# Nanobody variants against ribosomal protein uS15

The starting design was a 124-residue nanobody set against the helices and C-terminal tail of uS15, a small ribosomal subunit protein from Roseiflexus castenholzii. Nothing was measured at the bench: all structures and effects on binding are computed predictions.

Target sequence: MALEKDEKTAIITDYQIHSSDTGSPQVQVALLTERINGLIEHLKVHPHDHHSRRGLLKLVGRRRRLLAYLASKDKDAYRKLIDSLGLRR

Starting nanobody: QVQLVESGGGLVQPGGSLRLSCAASGFTFSTIFMNWVRQPPGKGLEWVSAIAGYSGNKYYADSVEGRFTIIRDNDKKMVYLQMTSLKTEDTAVYYCARVVWDIDDPSKWTLDPEGQGTQVTVSS

This is the structural model for those sequences.
Amino acid sequence: MALEKDEKTAIITDYQIHSSDTGSPQVQVALLTERINGLIEHLKVHPHDHHSRRGLLKLVGRRRRLLAYLASKDKDAYRKLIDSLGLRR
Amino acid sequence: QVQLVESGGGLVQPGGSLRLSCAASGFTFSTIFMNWVRQPPGKGLEWVSAIAGYSGNKYYADSVEGRFTIIRDNDKKMVYLQMTSLKTEDTAVYYCARVVWDIDDPSKWTLDPEGQGTQVTVSS
């Protein structure tokens, strides 16, 4: 499941640290979270779509690693980001 | 900081209509499931309705299906609950809430009602 272009632009704008920021951990986590949320919605309707479920778990793992990296570099940025994205623990 | 501010409650007669509003700030609104929950007098929280962030799909508890409509406006960061054909059983404090997901387990989530709520009283 892919994000629409306008949704990607809104996410990048919300989480940019500076005007050229398109690849920071914050932006990457925000984009991953959008894809994860879309897959969660999809799997509520299609609970036996094992390909999408595997994709979901891969994205969750990638997000976890980026969040761990961010937490090691800037604990306050990490806390603000997870709070903003509706994530816990 | 995350804020959810509910408004639009009031006293209304059975069969009446009311529209609740929830103003959201401090989080990425357009992509998160938003919910209405309610707390009837002397009872625990009861889920009422949800609207998905990505798909916009709407979900309702059986007790309100056909009478309530959830609406989101991503530009204004607002969620609404349009209530019609109100019954005395709908009397409650109504809260909007976002879904909060566990970082590691996509099957784990909670509802996070952070606002003061808005009182709806349906009485003759």
């Amino acid at each position: 499941m892919a994000l629409e272009k306008d949704e990607k632009t809104a996410i990048i704008t919300d989480y940019q640290i500076h005007s050229s920021d398109t690849g920071s951990p914050q932006v990457q986590v925000a984009l991953l979270t959008e894809r994860i949320n879309g897959l969660i919605e999809h799997l509520k309707v299609h609970p036996h779509d094992h390909h999408s479920r595997r994709g979901l778990l891969k994205l969750v793992g990638r997000r976890r690693r980026l969040l761990a990296y961010l937490a090691s570099k800037d604990k306050d940025a990490y806390r603000k980001l997870i709070d903003s994205l509706g994530l816990r623990r | 900081q995350v804020q959810l501010v509910e408004s639009g409650g009031g006293l209304v007669q059975p069969g009446g209509s009311l529209r609740l509003s929830c103003a959201a700030s401090g989080f990425t609104f357009s992509t998160i499931f938003m919910n209405w929950v309610r707390q009837p007098p002397g009872k625990g929280l009861e889920w009422v309705s949800a609207i998905a962030g990505y798909s916009g799909n709407k979900y309702y508890a059986d007790s309100v299906e056909g009478r309530f409509t959830i609406i989101r406006d991503n530009d204004k960061k607002m969620v609404y609950l349009q209530m019609t054909s109100l019954k005395t059983e709908d009397t409650a404090v109504y809260y909007c809430a976002r879904v909060v997901w566990d970082i590691d387990d996509p099957s784990k989530w909670t509802l996070d009602p952070e606002g003061q709520g808005t009182q709806v009283t349906v009485s003759s």

Numbering runs sequentially along each chain, without an antibody scheme, and residues belong to the nanobody unless marked as the target's.

In the first binding loop, F27 and I32 rested on target S84 and L85. The second loop, at positions 53 to 55, hydrogen-bonded to target E41. The long third loop paired its backbone with target G86 and R88 through W101 and I103, while P106 covered target I40, L56 and V60. Salt bridges joined R98 to target D83 and D104 to target R64.

1. The T28V, W101I and P106V design was predicted to bind more tightly than the start. V28 gave up contact with target Y15 and S84, I101 left target I40 but kept the backbone pairing, and V106 touched only target I40. These losses do not explain the gain, and no single substitution can take the credit. This design became the current lead.

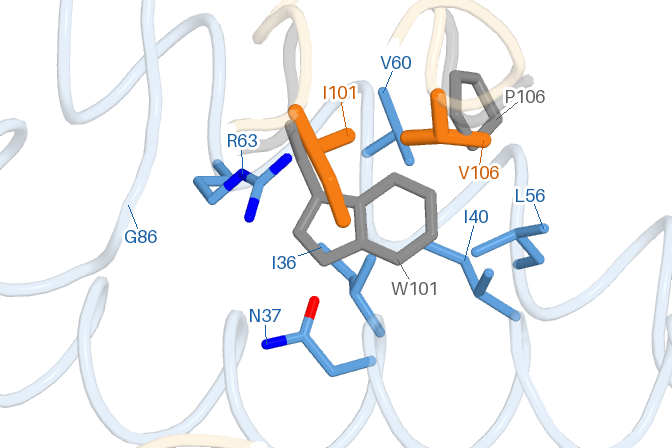
W101I and P106V near target I40, L56, V60 and G86, with old side chains in gray, new ones in orange and target residues in blue. The close-ups each come from a single predicted structure, whose polar contacts are dashed; some don't hold up in repeat predictions, and the text doesn't count them.

2. F33W with V106P bound far more weakly in the model. The larger ring spread from target E41 onto E34, N37 and G38, and proline regained target L56 and V60. However, D104 lost its salt bridge to target R64 and V100 left target L87, so the added contacts may have come at the third loop's expense.

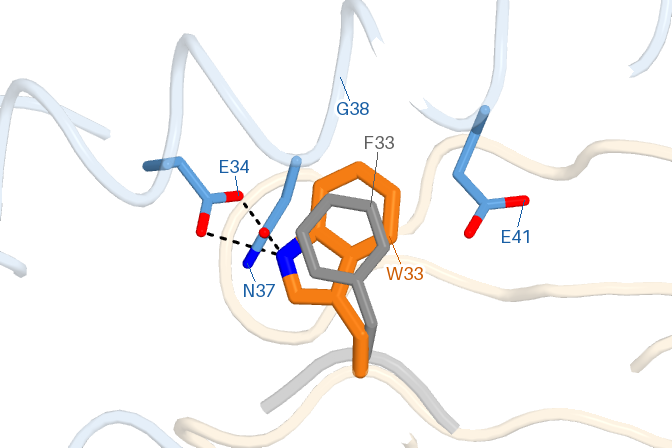
F33W beside target E34, N37, G38 and E41.

3. For F33D, predicted affinity was lower than the current lead's. A ring that had rested on target E41 became a carboxylate next to that same glutamate. Repulsion between like charges is a plausible cause, and the salt bridge from D104 to target R64 also disappeared.

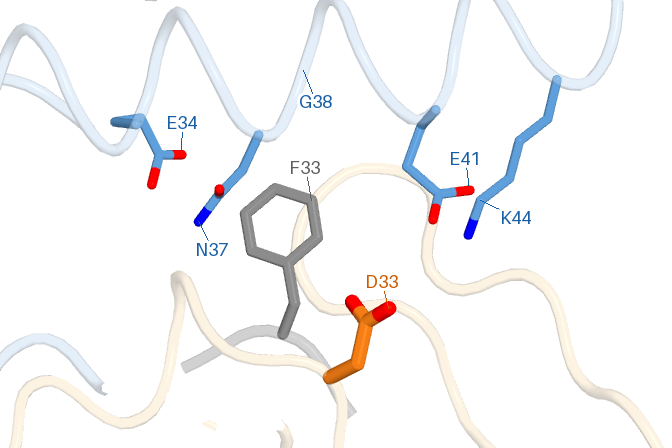
F33D with target E34, N37, E41 and K44.

4. Set against the current lead, Y54G was computed to be weaker. Tyrosine had lain against target E7 and E34, whereas glycine found no lasting partner. N57 and Y59 gained hydrogen bonds to target E41, but these apparently did not repay the lost packing and the broken bridge from D104 to target R64.

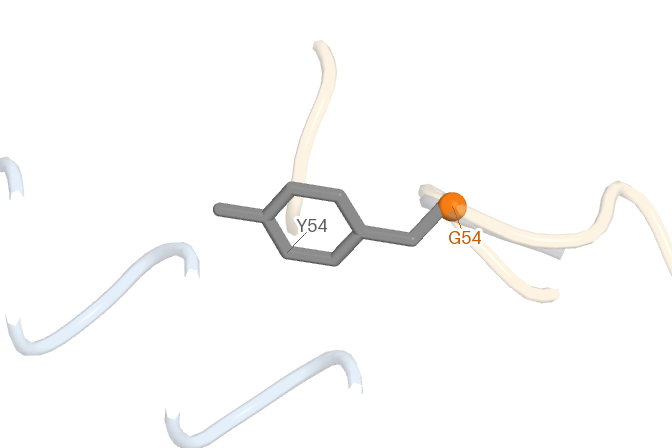
Y54G, with the old binder overlaid on the new pose and no target residue near enough to draw.

5. The F33W, G53A and V106P design was expected to bind about as well as the current lead. W33 again covered the target helix from E34 to E41, P106 met target L56, L57 and V60, and A53 grazed target E34. Only G53A separated this from design 2, so alanine appears to have offset that loss despite making little contact. The lead was unchanged.

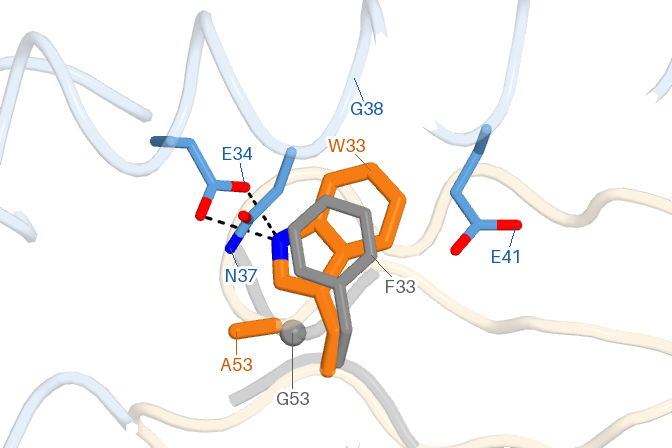
F33W and G53A near target E34, N37, G38 and E41.

6. All told, T31I with F33W strengthened predicted binding. Threonine had only brushed target E34, but isoleucine nestled against target I11, T33, E34 and L85, with a backbone hydrogen bond to target N37. W33 lay on target E41 as phenylalanine had. Extra nonpolar packing could explain the gain, though neither substitution was tested alone. Both were carried forward.

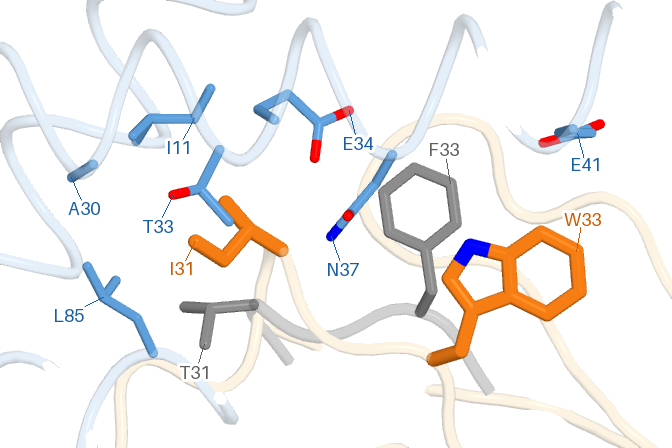
T31I and F33W among target I11, T33, E34, N37, E41 and L85.

7. With N57I, modelled affinity rose above the current lead's. Asparagine had hydrogen-bonded to target E41, and isoleucine made no persistent contact. Meanwhile the G53 backbone bonded to that glutamate and W33 reached target K44. Removing one partner may have let the glutamate settle against the loop backbone. This became the current lead.

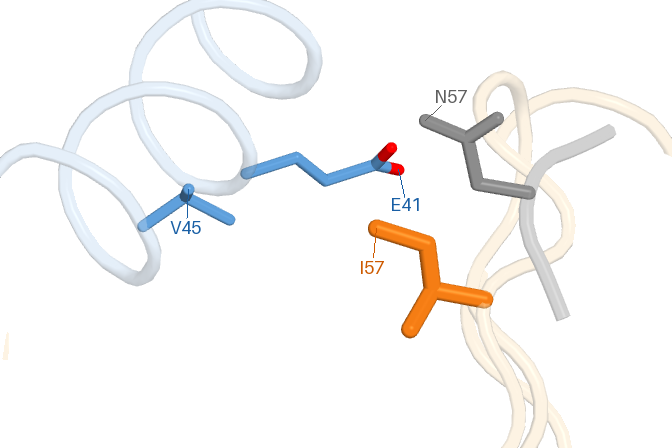
N57I with target E41 and V45.

8. W33H with D102W came out far weaker than the current lead in the prediction. Histidine touched target N37 in place of tryptophan's contacts with target E41 and K44, and I31 lost its backbone bond to target N37. W102 leaned on target R88, which aspartate had scarcely reached. Either substitution could be responsible.

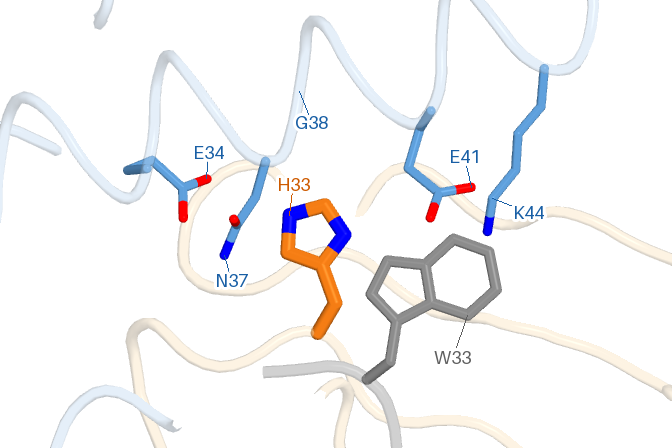
W33H beside target N37, E41 and K44.

9. The Y54K, I103Y and V106I design was predicted to bind about as tightly as the current lead. K54 added a salt bridge to target E34, Y103 hydrogen-bonded to target Y78, and I106 extended from target I40 to L56 and V60. The contacts do not explain why such plausible additions brought no benefit, and none was kept.

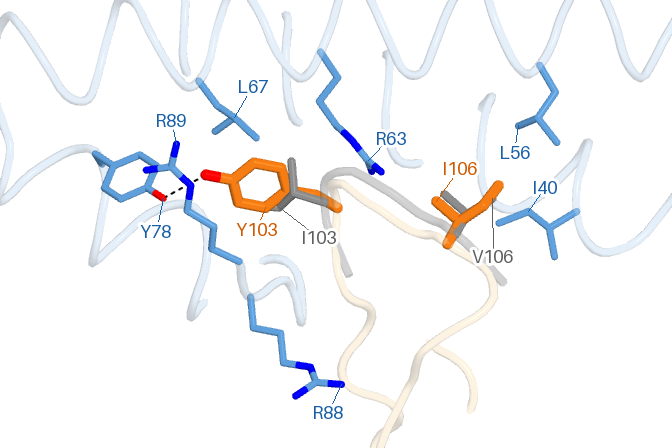
I103Y and V106I with target I40, L56, L67, Y78 and R88.

10. Taken together, S55R, V100Q and V106W weakened computed binding sharply. R55 traded serine's hydrogen bonds to target E41 for contact with target M1, and W33, G53 and Y54 lost their bonds to the glutamate too. Q100 let go of target L87, while W106 added target L56. The collapse of the glutamate's network is a likely contributor, though the substitutions cannot be judged separately.

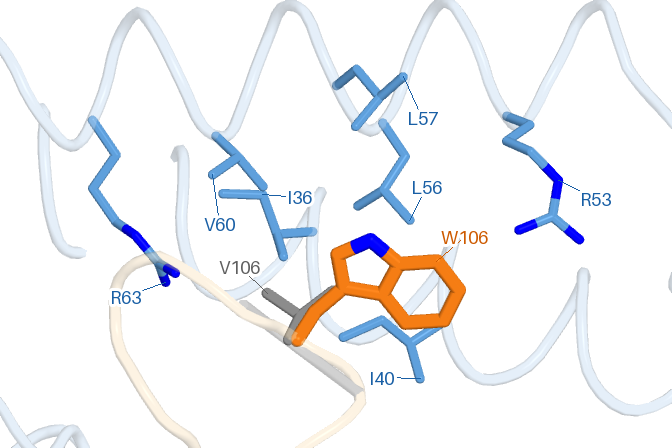
V106W near target I40, L56, V60 and R63.

11. For G53A alone, predicted affinity was higher than the current lead's. The backbone bond to target E41 stayed, and neighbouring Y54 gained a hydrogen bond to the backbone of target E34 and contact with target N37. Alanine is less flexible than glycine and may have steadied the loop, consistent with design 5. It joined the lead.

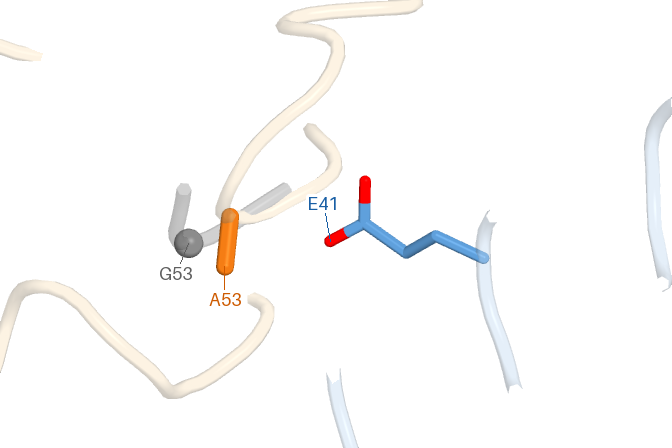
G53A next to target E41.

12. Compared with the current lead, F27N, I103S and T110Y together were modelled as much weaker. N27 lost target S84. S103 kept its backbone pairing but no longer reached target L67 and L87, while Y110 settled on target R88. The nanobody shifted position, perhaps because nonpolar contacts had been stripped from separate loops at once.

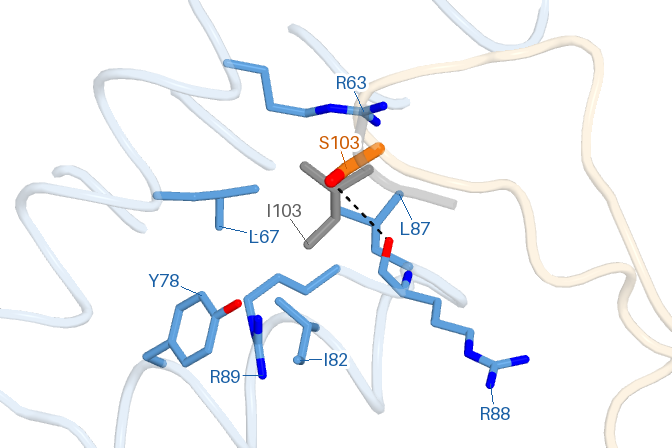
I103S among target L67, I82, L87 and R88.

13. The A53K, V100D and I101F design was expected to bind far less tightly than the current lead. The old residues had held target E41 and the target's G86 to R88 stretch. The new design could not be placed reliably, so there are no trustworthy contacts to explain the loss.

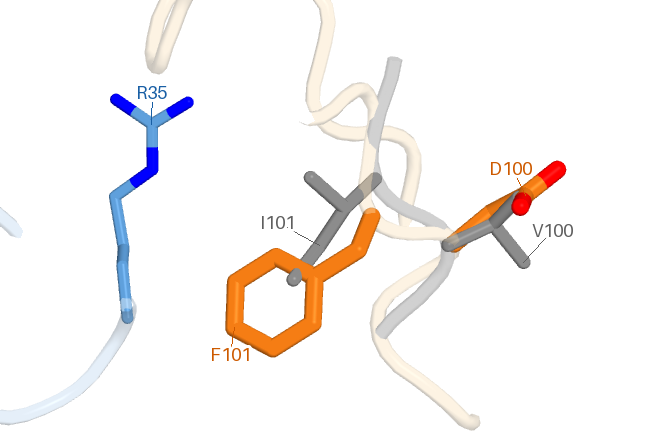
I101F and V100D with target R35, the old binder overlaid on the new pose.

14. On balance, W33N left predicted binding about the same. Asparagine only skimmed target E41 and K44, where tryptophan had made firm contact, while I31 gained target T33 and I32 gained target L85. The large ring therefore seems dispensable in this setting, although the lead retained it.

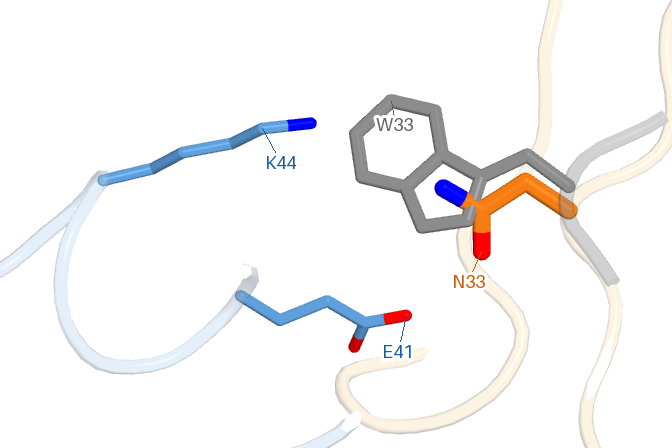
W33N beside target E41 and K44.

15. With I101T and I103Q, computed affinity was similar to the current lead's. Both positions kept their backbone bonds to the target's tail. Glutamine lost target L87 but still reached target L67 and added a hydrogen bond to target Y78, suggesting that a long polar side chain can serve here. Neither substitution was adopted.

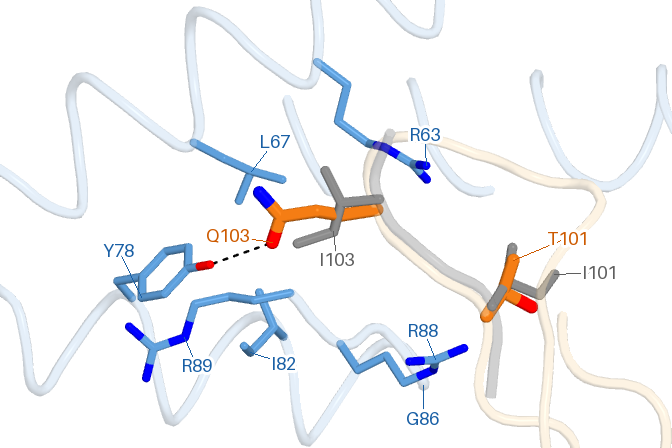
I103Q and I101T with target L67, Y78, G86 and R88.

16. Against the current lead, V28Y with S55W was probably weaker, though the prediction was uncertain. Y28 preserved the backbone bond to target S84. W55 lay on target E41 and H42 but lacked the hydrogen bond that serine's hydroxyl had given the glutamate, a possible cost.

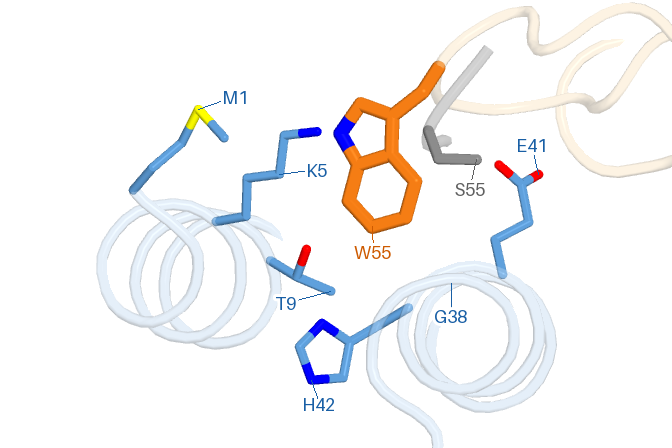
S55W near target M1, G38, E41 and H42.

17. The S30M and V100H design was predicted to bind about as well as the current lead. Methionine reached target E7 from a position with no regular contact before. Histidine kept valine's contacts with target G86 and R88 but lost target L87. The changes may have been minor or may have cancelled out, and the lead stood.

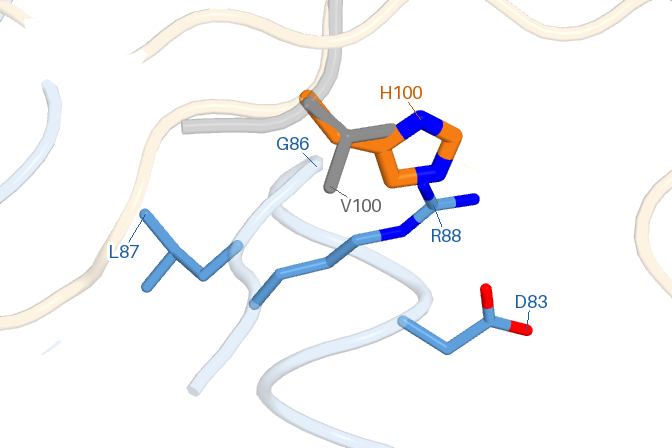
V100H with target D83, G86, L87 and R88.

18. I32S made modelled binding far weaker. Isoleucine had only lightly touched target S84, L85 and G86, yet with serine the nanobody shifted, separating F27 and V28 from target S84 and breaking the I31 bond to target N37. The nonpolar side chain may have supported the first loop's shape.

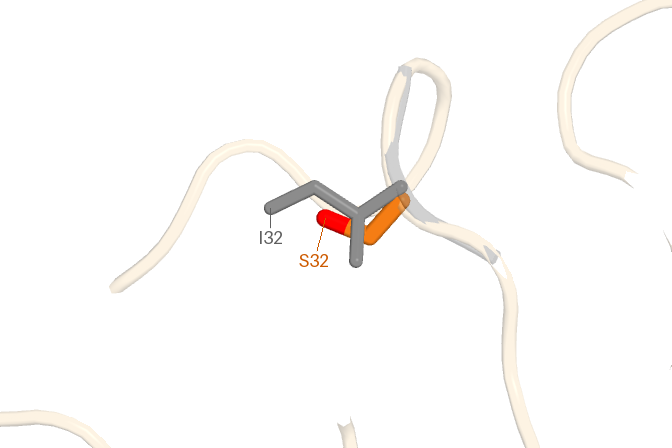
I32S, with the old binder superimposed on the new pose and no target residue within drawing range.

19. For I101H, predicted affinity fell below the current lead's. Histidine kept the backbone pairing and added contact with target I40, but the pose moved and the first loop lost its hold on target S84 and N37. The starting tryptophan had also touched target I40, so a ring here may seat the nanobody less favorably.

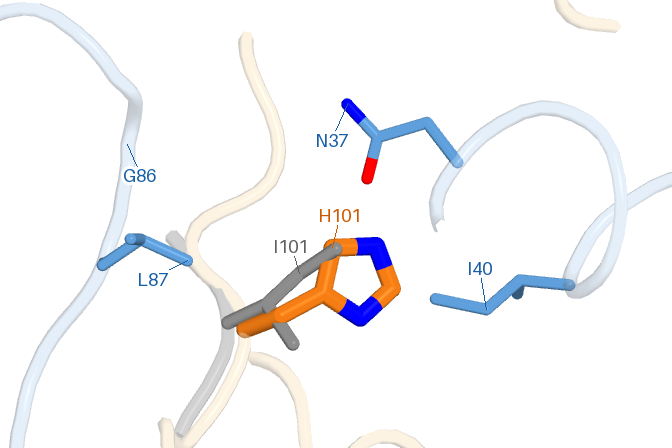
I101H near target N37, I40, G86 and L87.

Design 11 ranked best overall, combining T28V, T31I, F33W, G53A, N57I, W101I and P106V. It was predicted to bind far better than the start, with a confidently modelled interface.

Final nanobody: QVQLVESGGGLVQPGGSLRLSCAASGFVFSIIWMNWVRQPPGKGLEWVSAIAAYSGIKYYADSVEGRFTIIRDNDKKMVYLQMTSLKTEDTAVYYCARVVIDIDDVSKWTLDPEGQGTQVTVSS

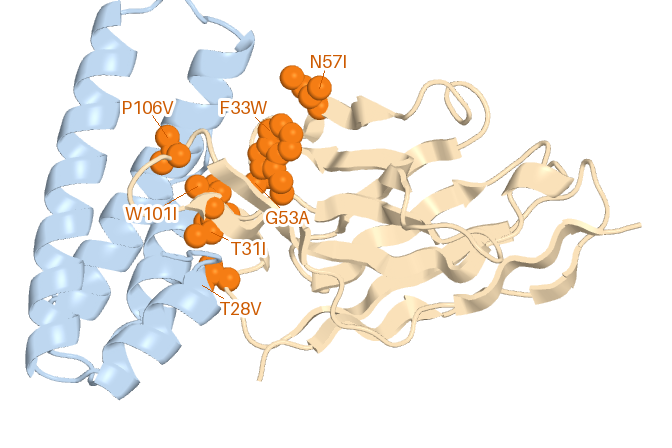
The whole final complex, with the target in pale blue, the nanobody in pale orange and side chains that differ from the start as orange spheres.

The predictions favor a binder that holds both the target's tail and the helix around target E41. At the tail, positions 101 and 103 pair backbone to backbone with target G86 and R88, supported by V100 packing and the R98 and D104 salt bridges. A branched side chain such as isoleucine seems to suit 101, while 103 appears to need enough length to reach target L67. Valine at 106 was sufficient to cover target I40.

Around target E41, the predictions favor hydrogen bonds from a compact second loop, with alanine at 53, a substantial side chain at 54 and probably serine at 55. Isoleucine was preferred to asparagine at 57, and position 33 accepted tryptophan or asparagine. The first loop fared best with nonpolar residues at 27, 28, 31 and 32, facing target S84, L85 and N37.

The clearest things to avoid are aspartate at 33, glycine at 54, serine at 32 and histidine at 101, each of which lowered predicted binding on its own. Added contact was a poor guide by itself, and the predictions generally favored keeping the backbone hydrogen bonds and the overall seating intact.